# Mutating a minibinder against the G domain of Obg

The binder covers a glycine-rich loop and two neighbouring helical stretches on the OBG-type G domain of the GTPase Obg from Caldicellulosiruptor saccharolyticus. This surface is largely acidic, with some exposed hydrophobic side chains. Nothing here is measured in the lab: both structures and outcomes are computed.

Target sequence: ADVGLIGYPNVGKSTFLSVATNARPEIANYPFTTKYPNLGIVYISEGESFVLADIPGLIEGASEGAGLGHQFLRHVERTKVLIHIVDVSGSEGREPVEDFIKINEELKKYSPELAQKPQIVAANKMDLPDAQAYFELFKEEIEKMGYEVYPISAATGMGIREVLKRAYELLK

Starting binder, 80 residues: GFLQRIRELEDLQAKMDKDSKEYRVVQIFIDNLWEMLRDLEAGGGTDPAARRSLDNKIRFVRLLIKRILRKQERERRRRQ

Structure prediction before any mutation:
Amino acid sequence: ADVGLIGYPNVGKSTFLSVATNARPEIANYPFTTKYPNLGIVYISEGESFVLADIPGLIEGASEGAGLGHQFLRHVERTKVLIHIVDVSGSEGREPVEDFIKINEELKKYSPELAQKPQIVAANKMDLPDAQAYFELFKEEIEKMGYEVYPISAATGMGIREVLKRAYELLK
Amino acid sequence: GFLQRIRELEDLQAKMDKDSKEYRVVQIFIDNLWEMLRDLEAGGGTDPAARRSLDNKIRFVRLLIKRILRKQERERRRRQ
């Protein structure tokens, strides 16, 4: 994988992956993407693409899948850029800044090398009023920590292309 | 109940800097919680999805205020 998604369950990672990889279904219908549901190919433009992976899903799949664990972990180890999806709506009863910090602490315990990769923060569920109301406070805190923040809605598609284009820029 | 939990959030909010952006955002959330409670009670008070949503939002706002209060206390100490 070139780019890895991180974040808690129910923040919209699977929806993000689905939207990000569905732009050209007739081109993206390779056996690779069908066989590995936590992976997909993102097409930025002709000849410009990258592999996108759900990192927590790959780690969980490695512990569950006999004989495929090394392939999943290889994709995790080769990740160069992270997209951290955070639910900023409060709909799950969690505090998004604290969740961001905790995920990065856990990532560092798992792989200090991966934790040091460039990380883009995608503030998800911006279609919801509470996320809209909270976003500027969230953004201010995350930017103080040195991270770029993008407002998105995986459910509507808003902001996803901008995040993908930025991730591609960081790969080059 | 929910009424008491929301009043406790108002008590926590009162400890925040009243001129801050954070105070204003928390006020929006607390106003929304009161509206959610009114809507829940108007529907008989028993809808499990509405109750879960209100419970989650109360928990979110509580954690948010506590984080803001810790941040504001740290900033006060650094300036002294």
């Amino acid at each position: 994988a070139d780019v890895g998604l991180i974040g808690y369950p129910n923040v919209g990672k699977s929806t993000f992956l689905s939207v990000a990889t569905n732009a050209r279904p007739e081109i993206a219908n390779y056996p690779f993407t069908t066989k590995y549901p936590n992976l997909g190919i993102v097409y930025i433009s002709e000849g410009e693409s990258f592999v996108l992976a759900d990192i927590p899903g790959l780690i969980e799949g490695a512990s569950e899948g006999a004989g495929l664990g090394h392939q999943f972990l290889r994709h995790v180890e080769r990740t160069k850029v992270l997209i951290h999806i955070v639910d900023v709506s409060g709909s799950e009863g969690r505090e998004p800044v604290e969740d961001f910090i905790k995920i990065n602490e856990e990532l560092k315990k798992y792989s200090p090398e991966l934790a040091q990769k460039p990380q883009i923060v995608a503030a998800n569920k911006m279609d919801l009023p509470d996320a809209q109301a909270y976003f500027e406070l969230f953004k201010e805190e995350i930017e103080k920590m040195g991270y770029e923040v993008y407002p998105i809605s995986a459910a509507t598609g808003m902001g996803i292309r901008e995040v993908l284009k930025r991730a591609y820029e960081l790969l080059k | 109940g929910f009424l008491q939990r929301i009043r406790e959030l108002e008590d926590l909010q009162a400890k925040m800097d009243k001129d801050s952006k954070e105070y204003r955002v928390v006020q929006i959330f607390i106003d929304n919680l009161w509206e959610m409670l009114r809507d829940l009670e108007a529907g008989g008070g028993t809808d499990p999805a509405a109750r879960r949503s209100l419970d989650n939002k109360i928990r979110f706002v509580r954690l948010l205020i506590k984080r803001i209060l810790r941040k504001q206390e740290r900033e006060r100490r650094r300036r002294q």

The target's loop runs from S89 to E95, and its helices contribute P96 to E98 and several residues between P129 and K144. The binder meets them with helix 2 (including positions 21 to 36) and helix 3 (including 56 to 73). Each trial mutates the incumbent, the best binder so far, and is compared with it.

## Trial 1: N to R at position 32, L to G at position 63

Binder N32 hydrogen-bonds to target D130, while L63 rests against target R94 and E95. The pair is predicted to stabilize the complex and is kept. R32 forms a salt bridge with D130, G63 only grazes E95, and binder R59 now reaches target G93. Charge pairing is a plausible reason, though either mutation could be responsible.

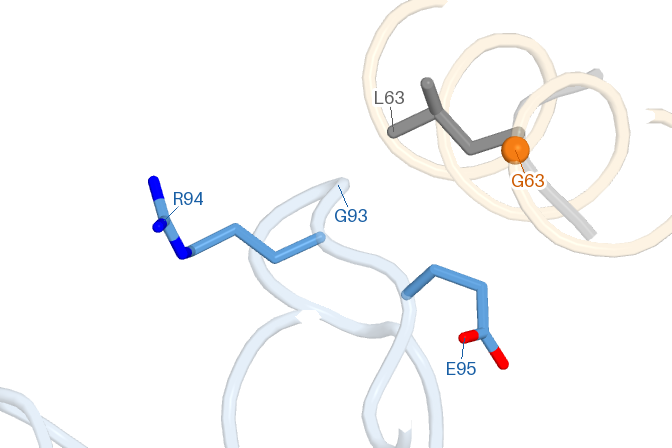
L to G at position 63 near target G93, R94 and E95, with the old side chain gray, the new orange and target residues blue. Only one of the repeated predictions is pictured each time, with dashes for its possible hydrogen bonds; the discussion ignores those that don't recur across predictions.

## Trial 2: K to M at position 57, F to G at position 60

Binder K57 hydrogen-bonds to the target's S89 backbone, touches G90 and pairs with D130. F60 lies against target G90, G93, P96 and Y134. By the score, the variant is far inferior, and it is dropped. It cannot be placed reliably on the target, perhaps because a polar anchor and a large ring disappear together.

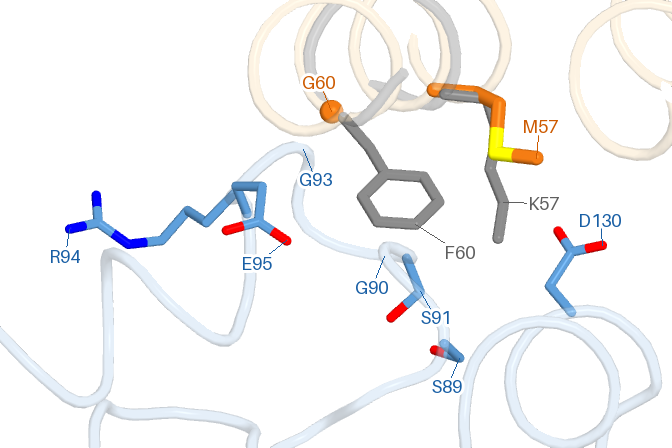
F to G at position 60 and K to M at position 57, overlaid on the incumbent's pose near target S89, G90, G93 and D130.

## Trial 3: E to Q at position 35, M to R at position 36

Neither original residue has a lasting target contact. These mutations are expected to enhance affinity, and both carry forward. R36 adds a salt bridge to target D130, binder R32 gains a hydrogen bond to the target's P129 backbone, and Q35 stays unengaged. Both mutations also make the binder more positive, which probably suits this acidic surface.

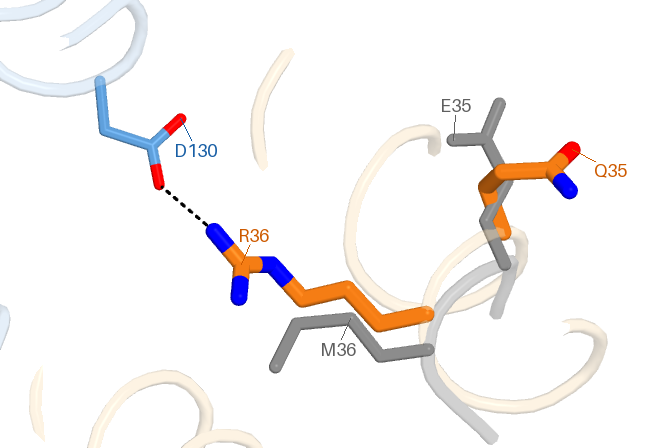
M to R at position 36 and E to Q at position 35, with target D130.

## Trial 4: F to L at position 29, K to H at position 57

Binder F29 covers target D130, A133 and Y134, and K57 links the target's loop to D130. The result is superior by the score and becomes the incumbent. L29 touches only D130. H57 keeps the S89 and G90 contacts, adds target S91 and hydrogen-bonds to D130. Its ring may fit the loop better than lysine does, but the two mutations' shares are unknown.

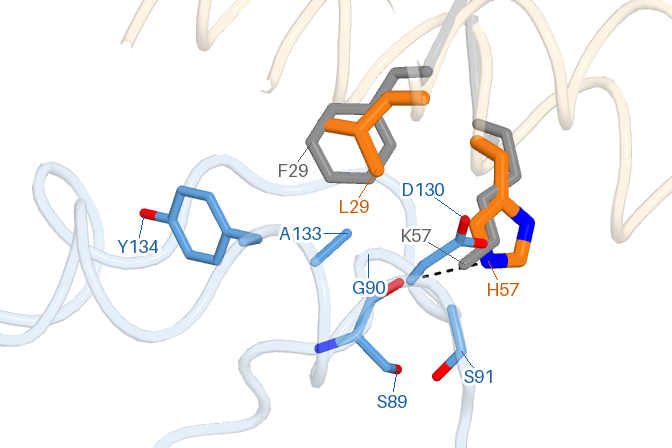
K to H at position 57 and F to L at position 29, with target S89 to S91, D130, A133 and Y134.

## Trial 5: L to R at position 64, R to H at position 67

Binder L64 touches target Y134, while R67 lies along target E95, V97 and E98, pairing with E95. Predicted affinity is essentially unchanged, so the incumbent stays. R64 takes over the E95 salt bridge and hydrogen-bonds to Y134, and H67 hydrogen-bonds to target E98 and E141. This looks like an even trade.

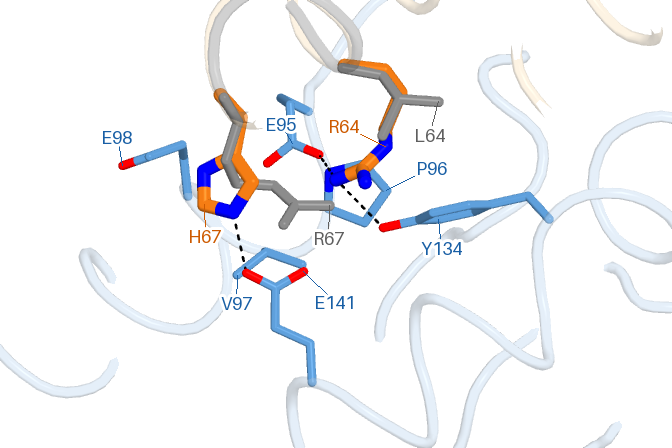
R to H at position 67 and L to R at position 64, with target E95, E98, Y134 and E141.

## Trial 6: L to F at position 29, H to Q at position 57

Binder L29 touches target D130, and H57 spans target S89 to S91 and D130. The mutations are predicted to destabilize the complex greatly and are discarded. F29 recovers its earlier contacts. Q57 hydrogen-bonds to the S89 and G90 backbone but loses the loop packing and D130. Since earlier incumbents carry F29, glutamine is the likelier culprit.

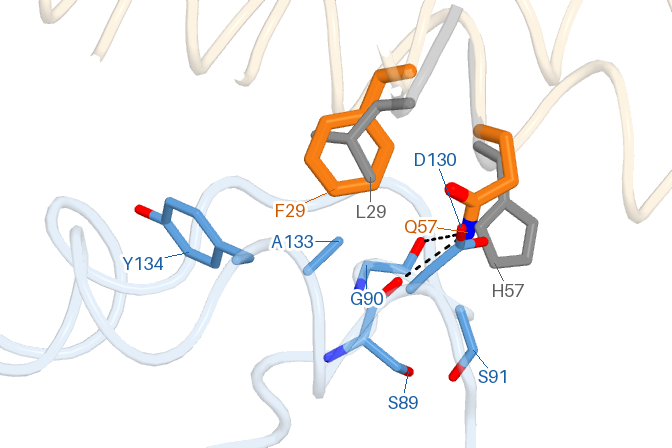
H to Q at position 57 and L to F at position 29, with target S89 to S91, D130 and Y134.

## Trial 7: L to V at position 64, R to A at position 67

Binder L64 meets target Y134, and R67 meets target E95, V97 and E98. By the score this is a tie, and the incumbent remains. V64 still reaches Y134, A67 hardly reaches E95, and binder R70 loses its salt bridge to E98. Those bridges may be worth little, or new packing by binder I28 and F60 may compensate.

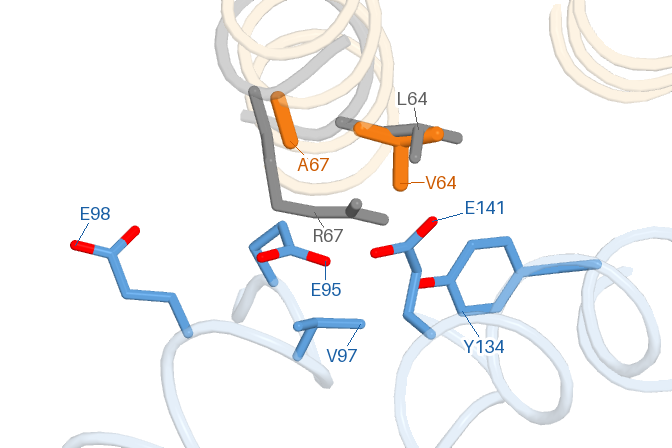
R to A at position 67 and L to V at position 64, with target E95, V97, E98 and Y134.

## Trial 8: R to M at position 36, H to N at position 57

Binder R36 and H57 both engage target D130, and H57 also holds the loop. This combination is expected to reduce affinity sharply and is rejected. M36 has no stable contact, and N57 only brushes target S89, G90 and D130. Loosening the hold on both the loop and D130 probably explains the loss.

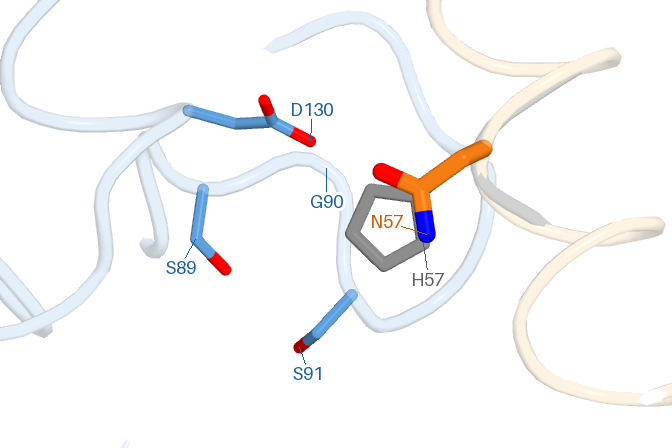
H to N at position 57, with target S89 to S91 and D130.

## Trial 9: H to V at position 57, F to Y at position 60

Binder H57 hydrogen-bonds to target S89 and D130, and F60 reaches from the loop to target Y134. The variant is far inferior by the score and is set aside. V57 has little contact, while Y60 gains target R94 and E95 but leaves Y134. Valine's side chain cannot hydrogen-bond, and the added hydroxyl may displace the ring; either could matter.

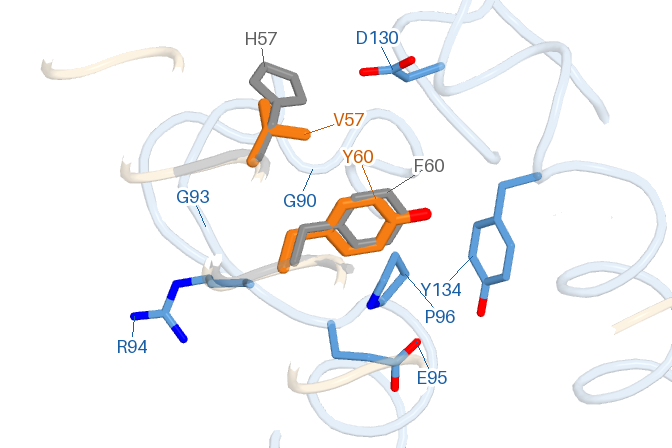
F to Y at position 60 and H to V at position 57, with target G90, G93 to P96, D130 and Y134.

## Trial 10: K to E at position 21, R to E at position 32

Binder K21 touches target L137 and pairs with E140; R32 touches target P129 and pairs with D130. Reversing both charges is predicted to destabilize the complex, so neither reversal is kept. Both salt bridges vanish, E21 scarcely meets L137, and E32 sits near D130, where it is presumably repelled.

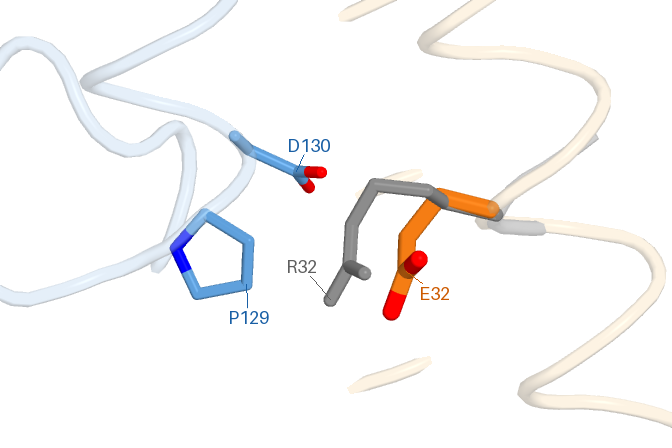
R to E at position 32, with target P129 and D130.

## Trial 11: R to L at position 32, E to A at position 73

Binder R32 contacts target P129 and D130, whereas E73 has no consistent partner. Expected affinity holds level, leaving the incumbent in place. L32 keeps the packing without the salt bridge, binder I28 reaches target A133, and binder H57 loses its hydrogen bond to D130. With R36 also serving D130, the charge at 32 may be dispensable.

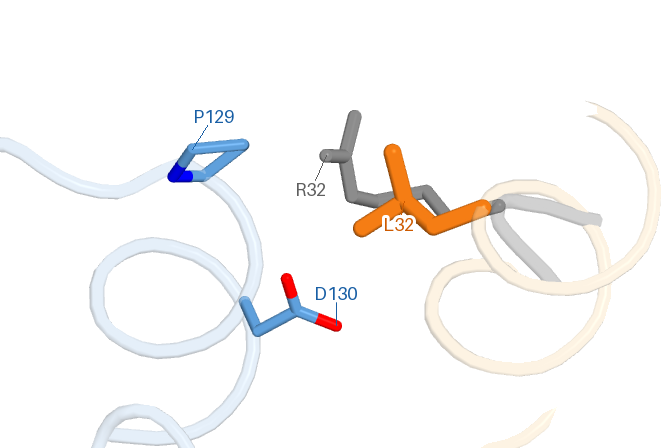
R to L at position 32, with target P129 and D130.

## Trial 12: K to Q at position 21, F to V at position 60

Binder K21 engages target L137 and E140, and F60 sits on target G90, G93, P96 and Y134. The pair is expected to reduce affinity substantially and is dropped. Q21 keeps only L137. V60 stays on the loop but misses P96 and Y134, and neighbouring binder residues lose loop contacts. Valine is probably too small, although the lost salt bridge may contribute.

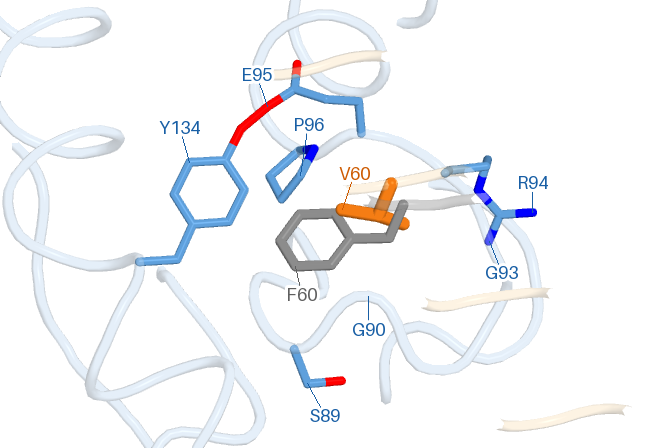
F to V at position 60, with target G90, G93 to P96 and Y134.

## Trial 13: F to E at position 60, R to Y at position 67

Binder F60 spans the target's loop and Y134, and R67 pairs with target E95. Far inferior by the score, this variant is discarded. No dependable binding geometry emerges. Position 67 accepts histidine and alanine in other trials, so suspicion falls on the carboxylate at 60, amid an acidic surface.

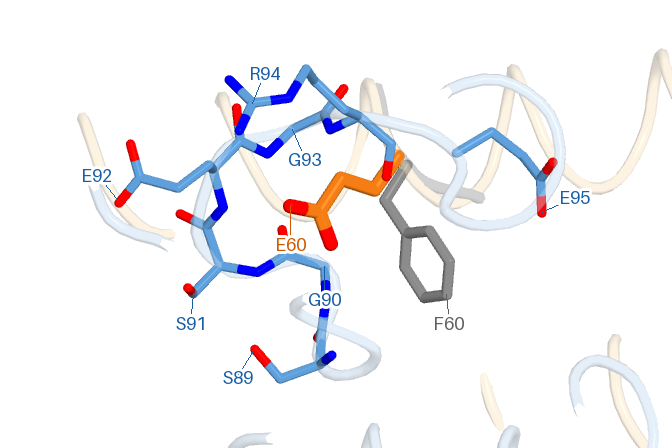
F to E at position 60, overlaid on the incumbent's pose beside target S89 to E95.

## Trial 14: R to L at position 32, N to H at position 56

Binder R32 pairs with target D130, while N56 lies along target S91 to G93 and hydrogen-bonds to the S91 backbone. Predicted stability is about the same, and the incumbent stands. H56 reproduces the asparagine's contacts and L32 behaves as in trial 11, suggesting that both positions have some latitude.

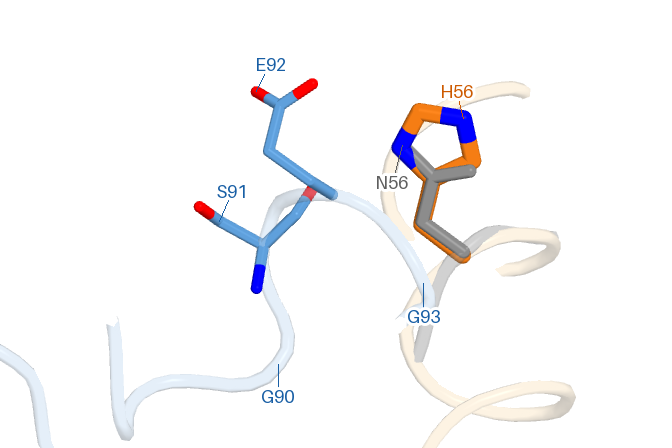
N to H at position 56, with target G90 to G93.

## Trial 15: L to H at position 29, K to N at position 71

Binder L29 touches target D130, and K71 pairs with target E141 near K144. Together the mutations are predicted to destabilize the complex severely, and they are rejected. The binder's placement is uncertain, so no contacts explain the loss. A polar ring at 29 or the missing charge at 71 could be costly.

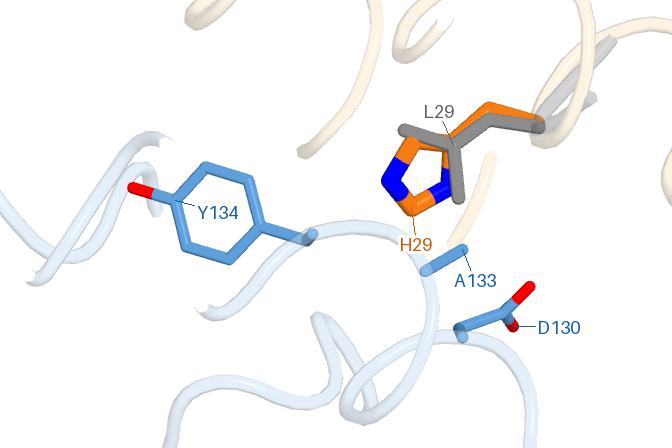
L to H at position 29, overlaid on the incumbent's pose near target D130, A133 and Y134.

## Trial 16: R to F at position 59, F to D at position 60

Binder R59 touches target G93, beside F60 on target G90, G93, P96 and Y134. The change is expected to reduce affinity greatly and is not kept. Again there is no trustworthy arrangement to inspect. A ring at 59 apparently cannot make up for an acid replacing the ring at 60.

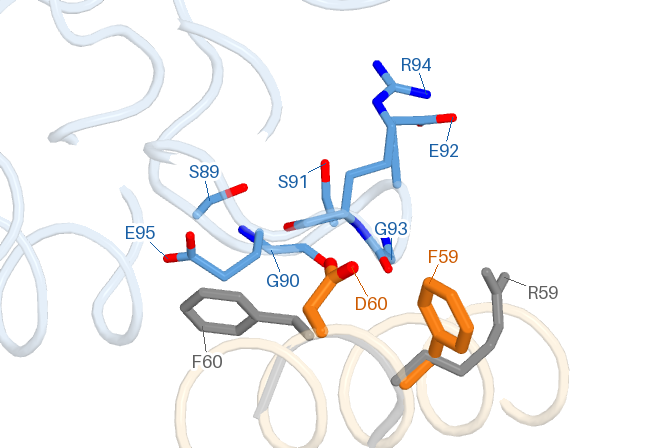
F to D at position 60 and R to F at position 59, overlaid on the incumbent's pose beside target S89 to E95.

## The final design and what the target wants

The best design comes from trial 4 and is far superior to the start by the score, with a confidently predicted interface. It carries L29, R32, Q35, R36, H57 and G63.

Final sequence: GFLQRIRELEDLQAKMDKDSKEYRVVQILIDRLWQRLRDLEAGGGTDPAARRSLDNHIRFVRGLIKRILRKQERERRRRQ

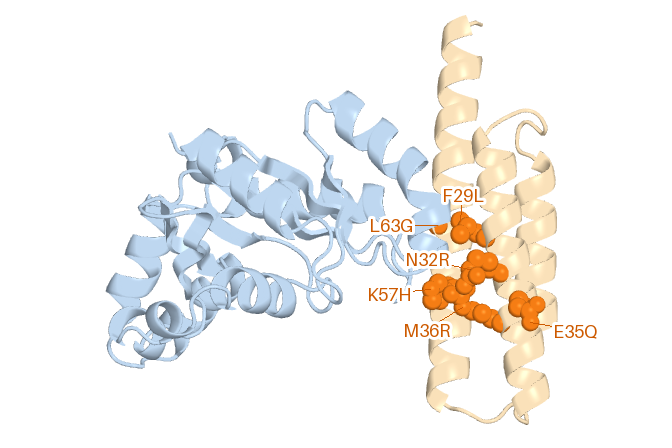
The whole final complex, with the target pale blue, the binder pale orange and side chains that differ from the start as orange spheres.

The predictions favor an interface built on binder F60, whose ring spans the target's loop, P96 and Y134, and on H57, which fits against the loop and hydrogen-bonds to its backbone. Every variant replacing either fares much worse, though always with a second mutation. They also favor positive charge facing target D130, as R36 supplies, and a hydrophobic side chain at 29.

Binder positions 32, 56, 64 and 67 appear more forgiving, and 63 manages without a side chain. K21 and K71 pair with target glutamates and seem worth retaining, although their individual value is untested. The predictions argue against small or acidic residues at 60, against glutamine, asparagine or valine at 57, and against acids facing target D130 and E140.